# An antibody Fv against spore germination protein B3

The target was spore germination protein B3 from Pelotomaculum propionicicum: MSIDITRSSTEVEPQYDGDSVWFNVNIDLEGDLLEQQSAENILEREVRKAIEEKIAGEVEEKVGIALEKAQREYGVDVFDFGVAFHQKYPGEWKELKGHWDEVFSNAEVNLTVEAHLRRSGLQGRRTAEK

The starting heavy (HC) and light (LC) chains, each numbered sequentially, were: VH: QVQLQQSGAELMKPGASVKISCKSTGYTFTKYRMEWIKQRPGHGLEWIGEIDPKDGETNYNEKFKGKATFTADTSSNTAYMQLSSLTFEDSAVYYCARRLGPYKNDDLAYWGQGTSVTVSS VL: DIVMTQSPSSLSASLGGRVTITCKASQDIYGFLGWYQHRPGKGPRLLIHYTDKLEPGIPSRFSGGGSGRDYSFNISNLEPEDIATYYCLQFLLPPTFGGGTKLEIK

Predicted structure:
């Protein structure tokens, strides 16, 4: 199975209700599935979905492990979620920045990973040049 | 530690129904589907279907529609499979299993010990 | 349904030896295949996840490989505890198992 990941993006959306801070983290991956065959059918669609879920699941697991270490073992906002919070809540940031690592360590993180595979030809797509 | 504990062996007569339980410990019951597998003596393994304990959604192998019925009880972290209208071909060892991850397309990482069902006149 | 043809159905080998078991799928399964060990009286045990990924706690003398429709499973340095039936499972679509391979050590 040949897959080429061509893009990744991460959105960190902080939320704050006056008592609790939490984050909605969305990771979107784009990649190319090498064109195998004509005659797309339900099987081809199901295969694409299975591969997309496989990729998303692997990334989610790795990110989840990294988040757990940062929040539980290190207690440090190594991902700079504070930058996103500061941008969205500049006033409230003034009150929380002094103990931000504690706020980060206790925040709930809702992680969503999506992978999207697109059909492409070998010559037109895969030539990611130097 | 993930563990799946199944109910004990059953000796049944043709035409009866039987209900097999699978109790889960060591993980969040509602985050993973429960799979059911049949092994007839001298035969291989067959996937019967699955249930999502979070909402009770089921997915059955066509061969077992009308034969097997899945339920789940989130208060006891227990999944159930009922087999109806038993015949001699239902004599088998039945397993519950959980997939490695929360997705449908994954390996079966954790297995119960098996429940033997014997259908005899 | 995807048919998994597993070979051989039974096999006998010497301690310390090496065996190879194969599964052929009726269509491309893109590596969505695992290998399982089954001893009587116990539930099956996942050994190799997704073609070639060794599960935690499984000795490195177990290995897997393949692609497309053709997959293989190897045990080296056979030990008495390896006496079991081995199965492949495809999980790309509704799961189907290979017919199994009974391994005996002489």
């Amino acid at each position: 199975m040949s897959i080429d990941i061509t893009r990744s993006s991460t959105e960190v959306e902080p939320q704050y209700d006056g008592d609790s801070v939490w984050f909605n983290v969305n990771i979107d991956l784009e990649g190319d599935l090498l064109e195998q065959q004509s005659a797309e059918n339900i099987l081809e669609r199901e295969v694409r979905k299975a591969i997309e879920e496989k990729i998303a699941g692997e990334v989610e697991e790795k990110v989840g492990i990294a988040l757990e270490k940062a929040q539980r073992e290190y207690g440090v906002d190594v991902f700079d979620f504070g930058v996103a919070f500061h941008q969205k809540y500049p006033g409230e940031w003034k009150e929380l920045k002094g103990h931000w690592d504690e706020v980060f360590s206790n925040a709930e993180v809702n992680l969503t990973v999506e992978a999207h595979l697109r059909r492409s030809g070998l010559q037109g797509r895969r030539t990611a040049e130097k | 530690q993930v563990q799946l504990q199944q109910s004990g062996a059953e000796l049944m007569k043709p035409g009866a129904s039987v209900k097999i339980s699978c109790k889960s410990t060591g993980y969040t019951f509602t985050k993973y589907r429960m799979e059911w597998i049949k092994q007839r003596p001298g035969h291989g393994l067959e996937w019967i279907g699955e249930i999502d304990p979070k909402d009770g959604e089921t997915n059955y192998n066509e061969k077992f529609k009308g034969k097997a019925t899945f339920t789940a009880d989130t208060s006891s972290n227990t999944a159930y499979m009922q087999l109806s209208s038993l015949t001699f071909e239902d004599s088998a060892v039945y397993y519950c299993a959980r997939r490695l991850g929360p997705y449908k397309n994954d390996d079966l990482a954790y297995w119960g010990q098996g429940t033997s069902v014997t259908v005899s006149s | 349904d995807i048919v998994m043809t597993q070979s051989p159905s039974s096999l006998s080998a010497s301690l310390g030896g090496r065996v190879t078991i194969t599964c052929k799928a009726s269509q491309d399964i893109y590596g969505f295949l695992g290998w399982y060990q089954h001893r009587p009286g116990k539930g099956p045990r996942l050994l190799i996840h997704y073609t070639d990924k060794l599960e935690p706690g499984i000795p490195s003398r177990f290995s897997g490989g393949g692609s497309g429709r053709d997959y293989s499973f190897n045990i080296s340095n056979l030990e008495p505890e390896d006496i079991a039936t081995y199965y492949c499972l495809q999980f790309l679509l509704p799961p189907t198992f290979g017919g199994g391979t009974k391994l005996e050590i002489k």

All structures and binding effects here, however plausible, were computed rather than measured.

## The light-chain loops and the target helix

Owing to LC F32I/L92E, the predicted complex weakened greatly. LC F32 had rested against A50, I51 and K54 of a target helix, and LC L92 against target V47. The variant could not be placed reliably, so its contacts were unknown. Losing a broad ring or putting a charge beside a valine could each have spoiled this nonpolar patch.

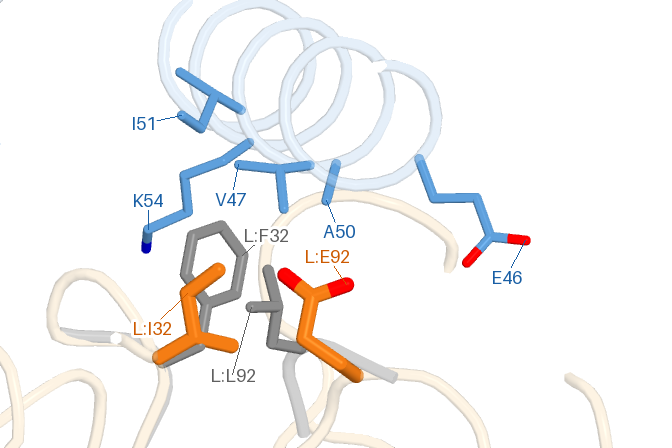
LC F32I/L92E overlaid on the earlier pose, with old side chains gray, new ones orange, and target residues including V47, A50, I51 and K54 blue. In every panel, a dashed line is a polar contact in that particular model; the text follows the consensus of the predictions, so the two can differ.

When LC Q27F/F32I/L93S was applied to the starting design, predicted binding went down. LC Q27 had made no consistent contact, whereas LC L93 had leaned on target L43. Again no dependable pose emerged. Suspicion fell on the recurring LC F32I, although neither variant isolated it.

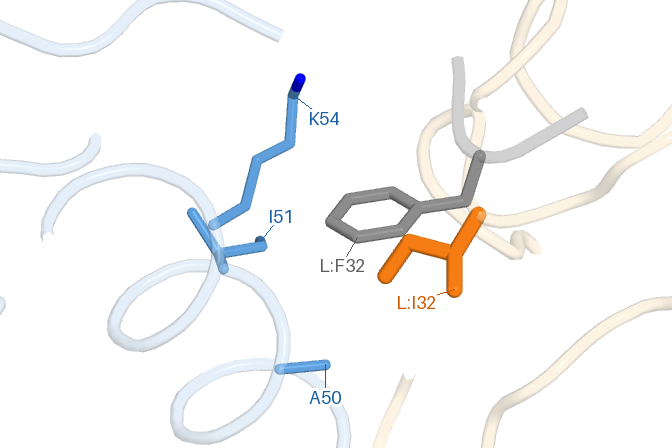
LC F32I beside target A50, I51 and K54.

With the binder carrying LC G31D/Y50F, its predicted affinity rose, making this the best design so far. Where glycine had offered no stable contact, LC D31 lay against target M1 and hydrogen-bonded to its backbone. LC F50, lacking only the tyrosine hydroxyl, stayed on target K54 and also reached M1. Nearby, LC Y30 picked up target L33, and LC F32 met target M1. Engaging the target's N-terminus plausibly helped, and both substitutions were carried forward.

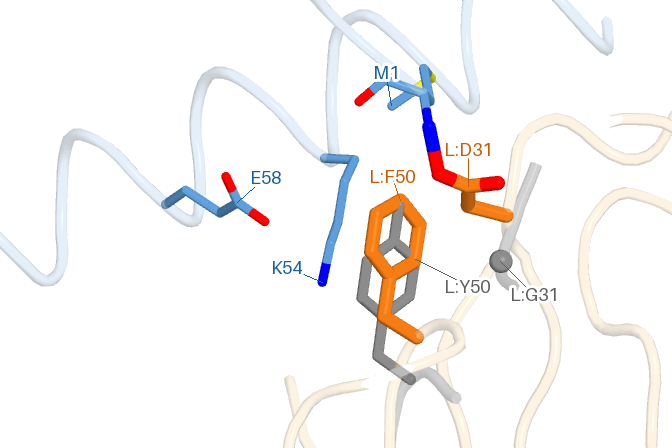
LC G31D/Y50F with target M1, K54 and E58.

With LC F32I/H49Y added, the modelled complex became much weaker than the best design so far. The framework residue LC H49 had hydrogen-bonded to target K54, which the LC F32 ring also touched. No trustworthy pose showed the replacements, but a branched isoleucine probably could not cover the helix as a flat ring had.

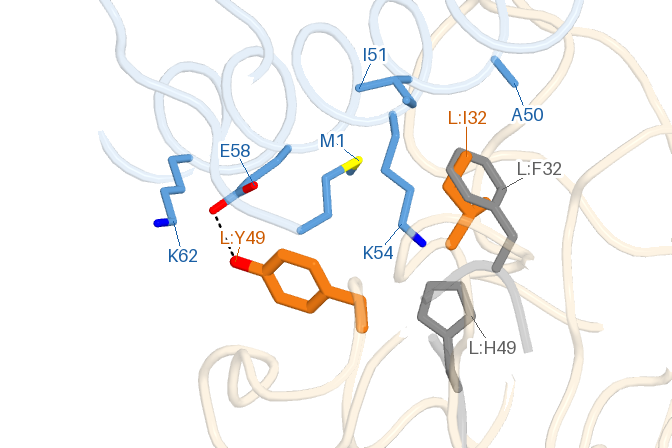
LC F32I/H49Y near target M1, A50, I51 and K54.

## CDR-H3 and CDR-L2

Applying HC N105W and LC F50V/L93E sent predicted binding sharply down. HC N105 had sat against target A50, LC F50 had covered target M1 and K54, and LC L93 had by then only grazed target E46 and V47. With the new pose uncertain, crowding by tryptophan, loss of the ring and repulsion between glutamates all remained possible causes.

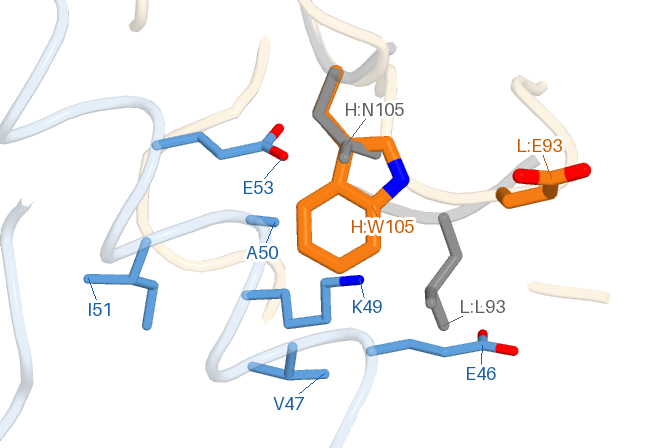
HC N105W and LC L93E overlaid on the earlier pose, near target E46, V47, A50 and E53.

When the binder carried HC Y103R and LC F50R, its computed affinity fell steeply. HC Y103 had lain on target E53 and hydrogen-bonded to target E60. Arginine might have seemed suited to those acids, but at LC 50 it would have brought positive charge toward target K54. Two aromatic contacts were also at stake, and no reliable structure distinguished these explanations.

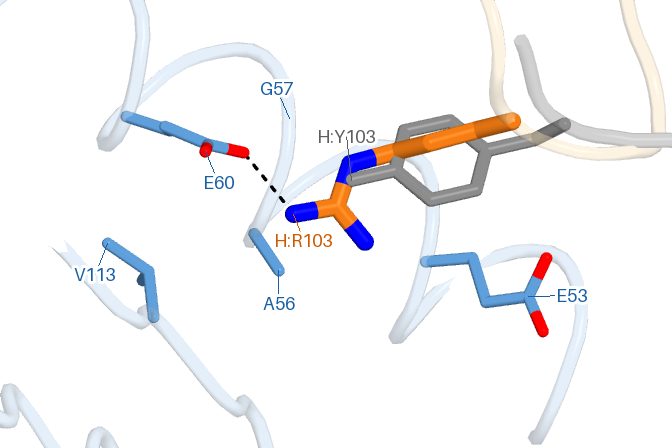
HC Y103R with target E53, A56, G57 and E60.

## CDR-L3 and CDR-L1 around target V47

Owing to LC D28S/L92V/P94A, the predicted complex strengthened, and this became the best design so far. LC V92 kept the nonpolar contact with target V47, LC S28 newly brushed target Q37, and LC A94, like the proline, had no regular partner. LC L93 settled against target E46, while the hydrogen bond from LC H49 to target K54 disappeared. These small shifts did not clearly explain the gain.

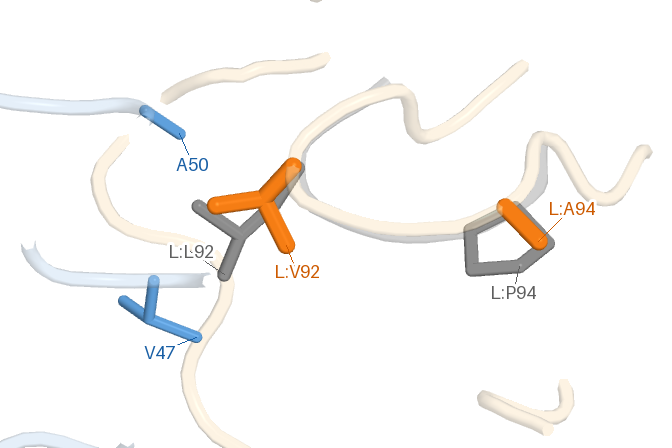
LC L92V/P94A near target V47 and A50.

When LC S28Y/L93N was applied to that design, modelled binding went down. LC Y28 merely skimmed target E40 instead of Q37, gaining little for its size. LC N93 retained target E46 but lost V47, suggesting that a polar amide was a poor stand-in for leucine against the valine.

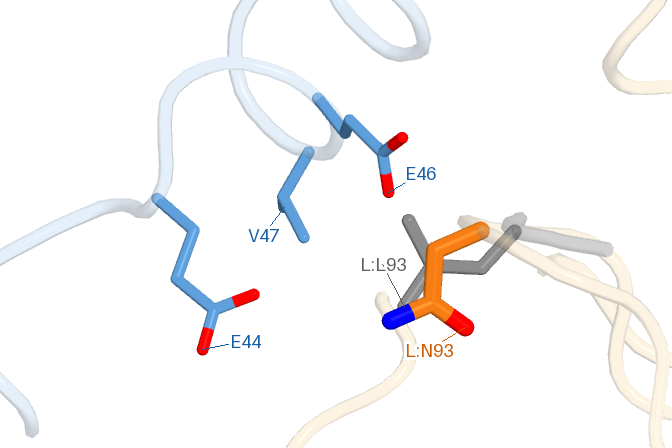
LC L93N beside target E44, E46 and V47.

With LC Y30I/F50G in the binder, expected affinity fell a long way. LC Y30 had nestled among target L33, L43, V47 and I51; isoleucine kept most of that hydrophobic cluster but traded L33 for M1. LC G50, with no side chain, gave up target M1 and K54, plausibly the costlier loss. A new salt bridge between HC D106 and target K54 evidently did not compensate.

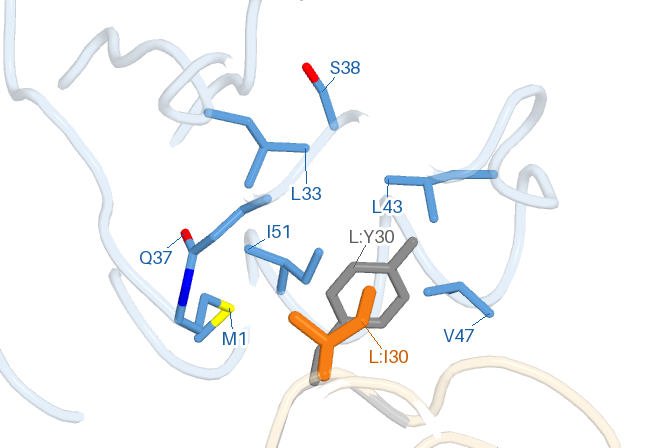
LC Y30I among target M1, L33, L43, V47 and I51.

## CDR-H3 and the helix glutamates

As a result of HC K104S/D106R and LC F91V, the computed complex grew stronger, giving a new best design so far. HC D106 had lacked a stable contact, whereas arginine reached target A50 and formed a salt bridge with target E53. HC K104's backbone hydrogen bond with that glutamate gave way to light touches by serine on target E53, K54 and G57.

HC Y103 also gained packing against target A56 and E60 and a hydrogen bond to the backbone of target G57, while HC N105 left target A50. LC 91 had no steady contact before or after. Better charge pairing and a more closely seated tyrosine were plausible reasons, though no substitution was tested alone.

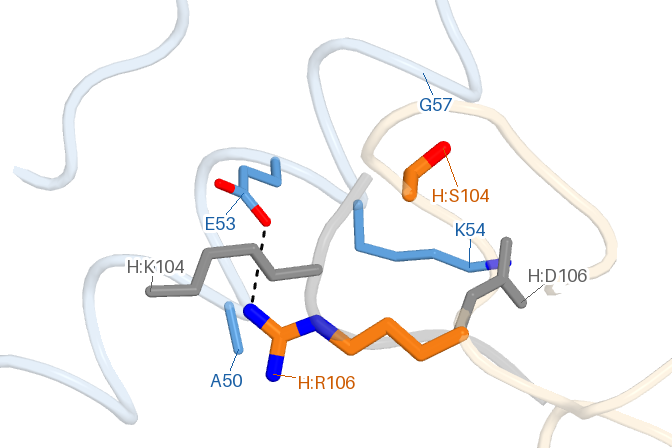
HC K104S/D106R with target A50, E53, K54 and G57, the old binder overlaid on the new pose.

## CDR-L1, its partner loops and the target's N-terminus

Once LC Y30S/F50L was applied, predicted binding dropped far below that of the best design so far. The variant found no convincing pose. Serine was probably too small and polar for the cluster of target L33, L43, V47 and I51, and leucine may have fitted target M1 and K54 less well than the ring had.

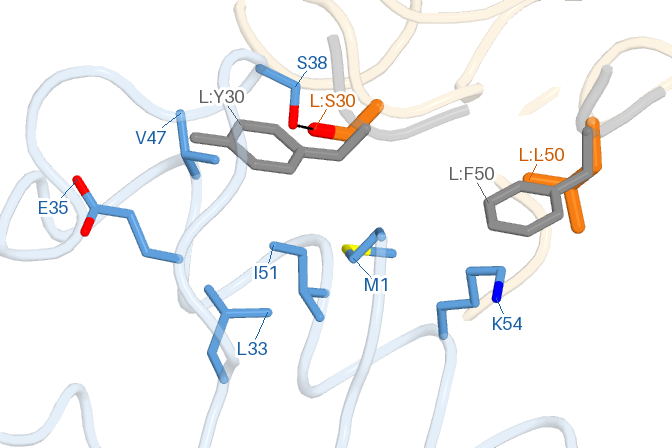
LC Y30S/F50L with target M1, L33, V47, I51 and K54.

When the binder bore HC S104D and LC D31Y/F32S, its modelled affinity fell heavily. LC D31 had held target M1 and by now formed a salt bridge with target K130, which tyrosine could not reproduce. LC F32S removed the ring from the helix, and HC S104D risked repelling target E53. These remained inferences, since the new arrangement was unresolved.

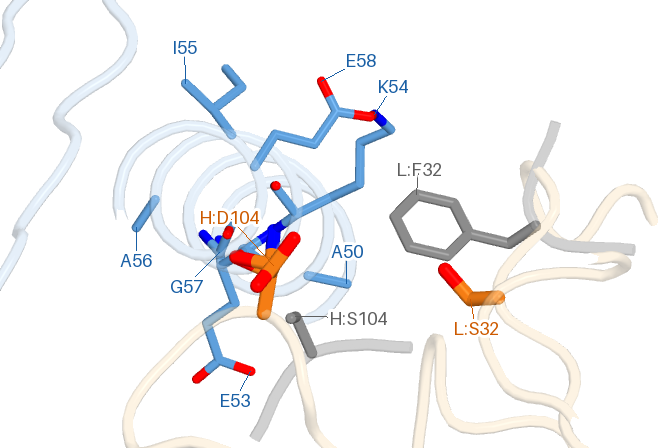
HC S104D and LC F32S near target A50, E53, K54 and G57.

Owing to LC Y30S/D52S, the predicted complex weakened severely. LC S30 only grazed target M1, I42, V47 and I51, in place of the tyrosine's close packing. LC D31 also lost its hold on target M1, and HC Y103 its hydrogen bond to the target G57 backbone. LC 52 had no lasting contact in either form, so the missing tyrosine was the likelier cause.

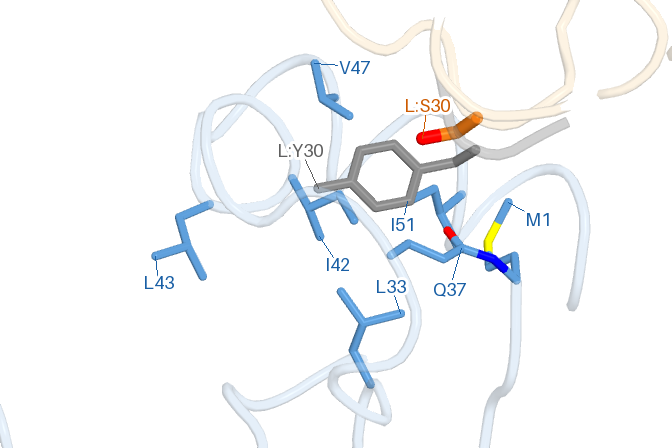
LC Y30S among target M1, L33, I42, L43, V47 and I51.

On applying HC Y103P and LC D31N, computed binding went down. HC Y103 had stretched along target E53, A56, G57 and E60, hydrogen-bonding to E60 and the helix backbone; proline kept none of this. LC N31 preserved the hydrogen bond to the target M1 backbone but lost the packing there and, being neutral, the salt bridge to target K130. Either substitution could have accounted for the decline.

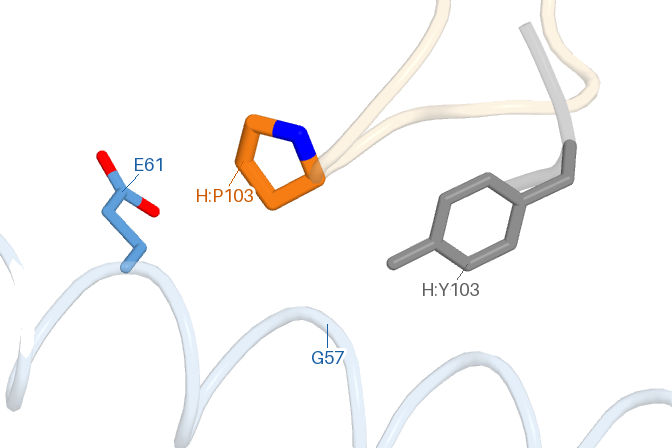
HC Y103P near target G57 and E61, the old binder overlaid on the new pose.

## The whole interface

The best design overall combined HC K104S/D106R with LC D28S/G31D/Y50F/F91V/L92V/P94A. It was predicted to bind far better than the starting design, with a confidently modelled interface.

Its sequence was: VH: QVQLQQSGAELMKPGASVKISCKSTGYTFTKYRMEWIKQRPGHGLEWIGEIDPKDGETNYNEKFKGKATFTADTSSNTAYMQLSSLTFEDSAVYYCARRLGPYSNRDLAYWGQGTSVTVSS VL: DIVMTQSPSSLSASLGGRVTITCKASQSIYDFLGWYQHRPGKGPRLLIHFTDKLEPGIPSRFSGGGSGRDYSFNISNLEPEDIATYYCLQVVLAPTFGGGTKLEIK

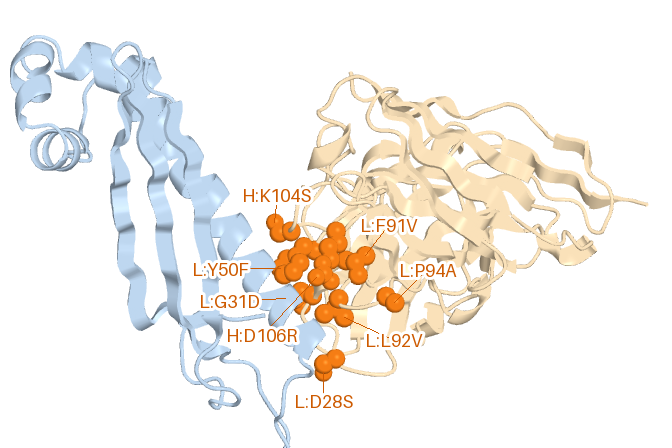
The final complex, with the target pale blue, the binder pale orange and side chains that differ from the start as orange spheres.

On the target's nonpolar surface, the predictions favored aromatic rings: LC Y30 against target L33, L43, V47 and I51, LC F32 against target A50, I51 and K54, and LC F50 against target M1 and K54. Aliphatic side chains at LC 92 and 93 completed the cover of target V47.

Around that core, they favored matched polar partners: aspartate at LC 31 for target M1 and K130, arginine at HC 106 for target E53, and tyrosine at HC 103 for target E60 and the helix backbone. These came with a small serine at HC 104 and with HC N105 hydrogen-bonding to target K54.

Because substitutions always came in groups, the lessons for single positions remained inferences. Taken together, the predictions argued against replacing the rings at LC 30, 32 and 50 or HC 103 with nonaromatic residues, putting polar or acidic side chains at LC 92 and 93, and removing the negative charge at LC 31.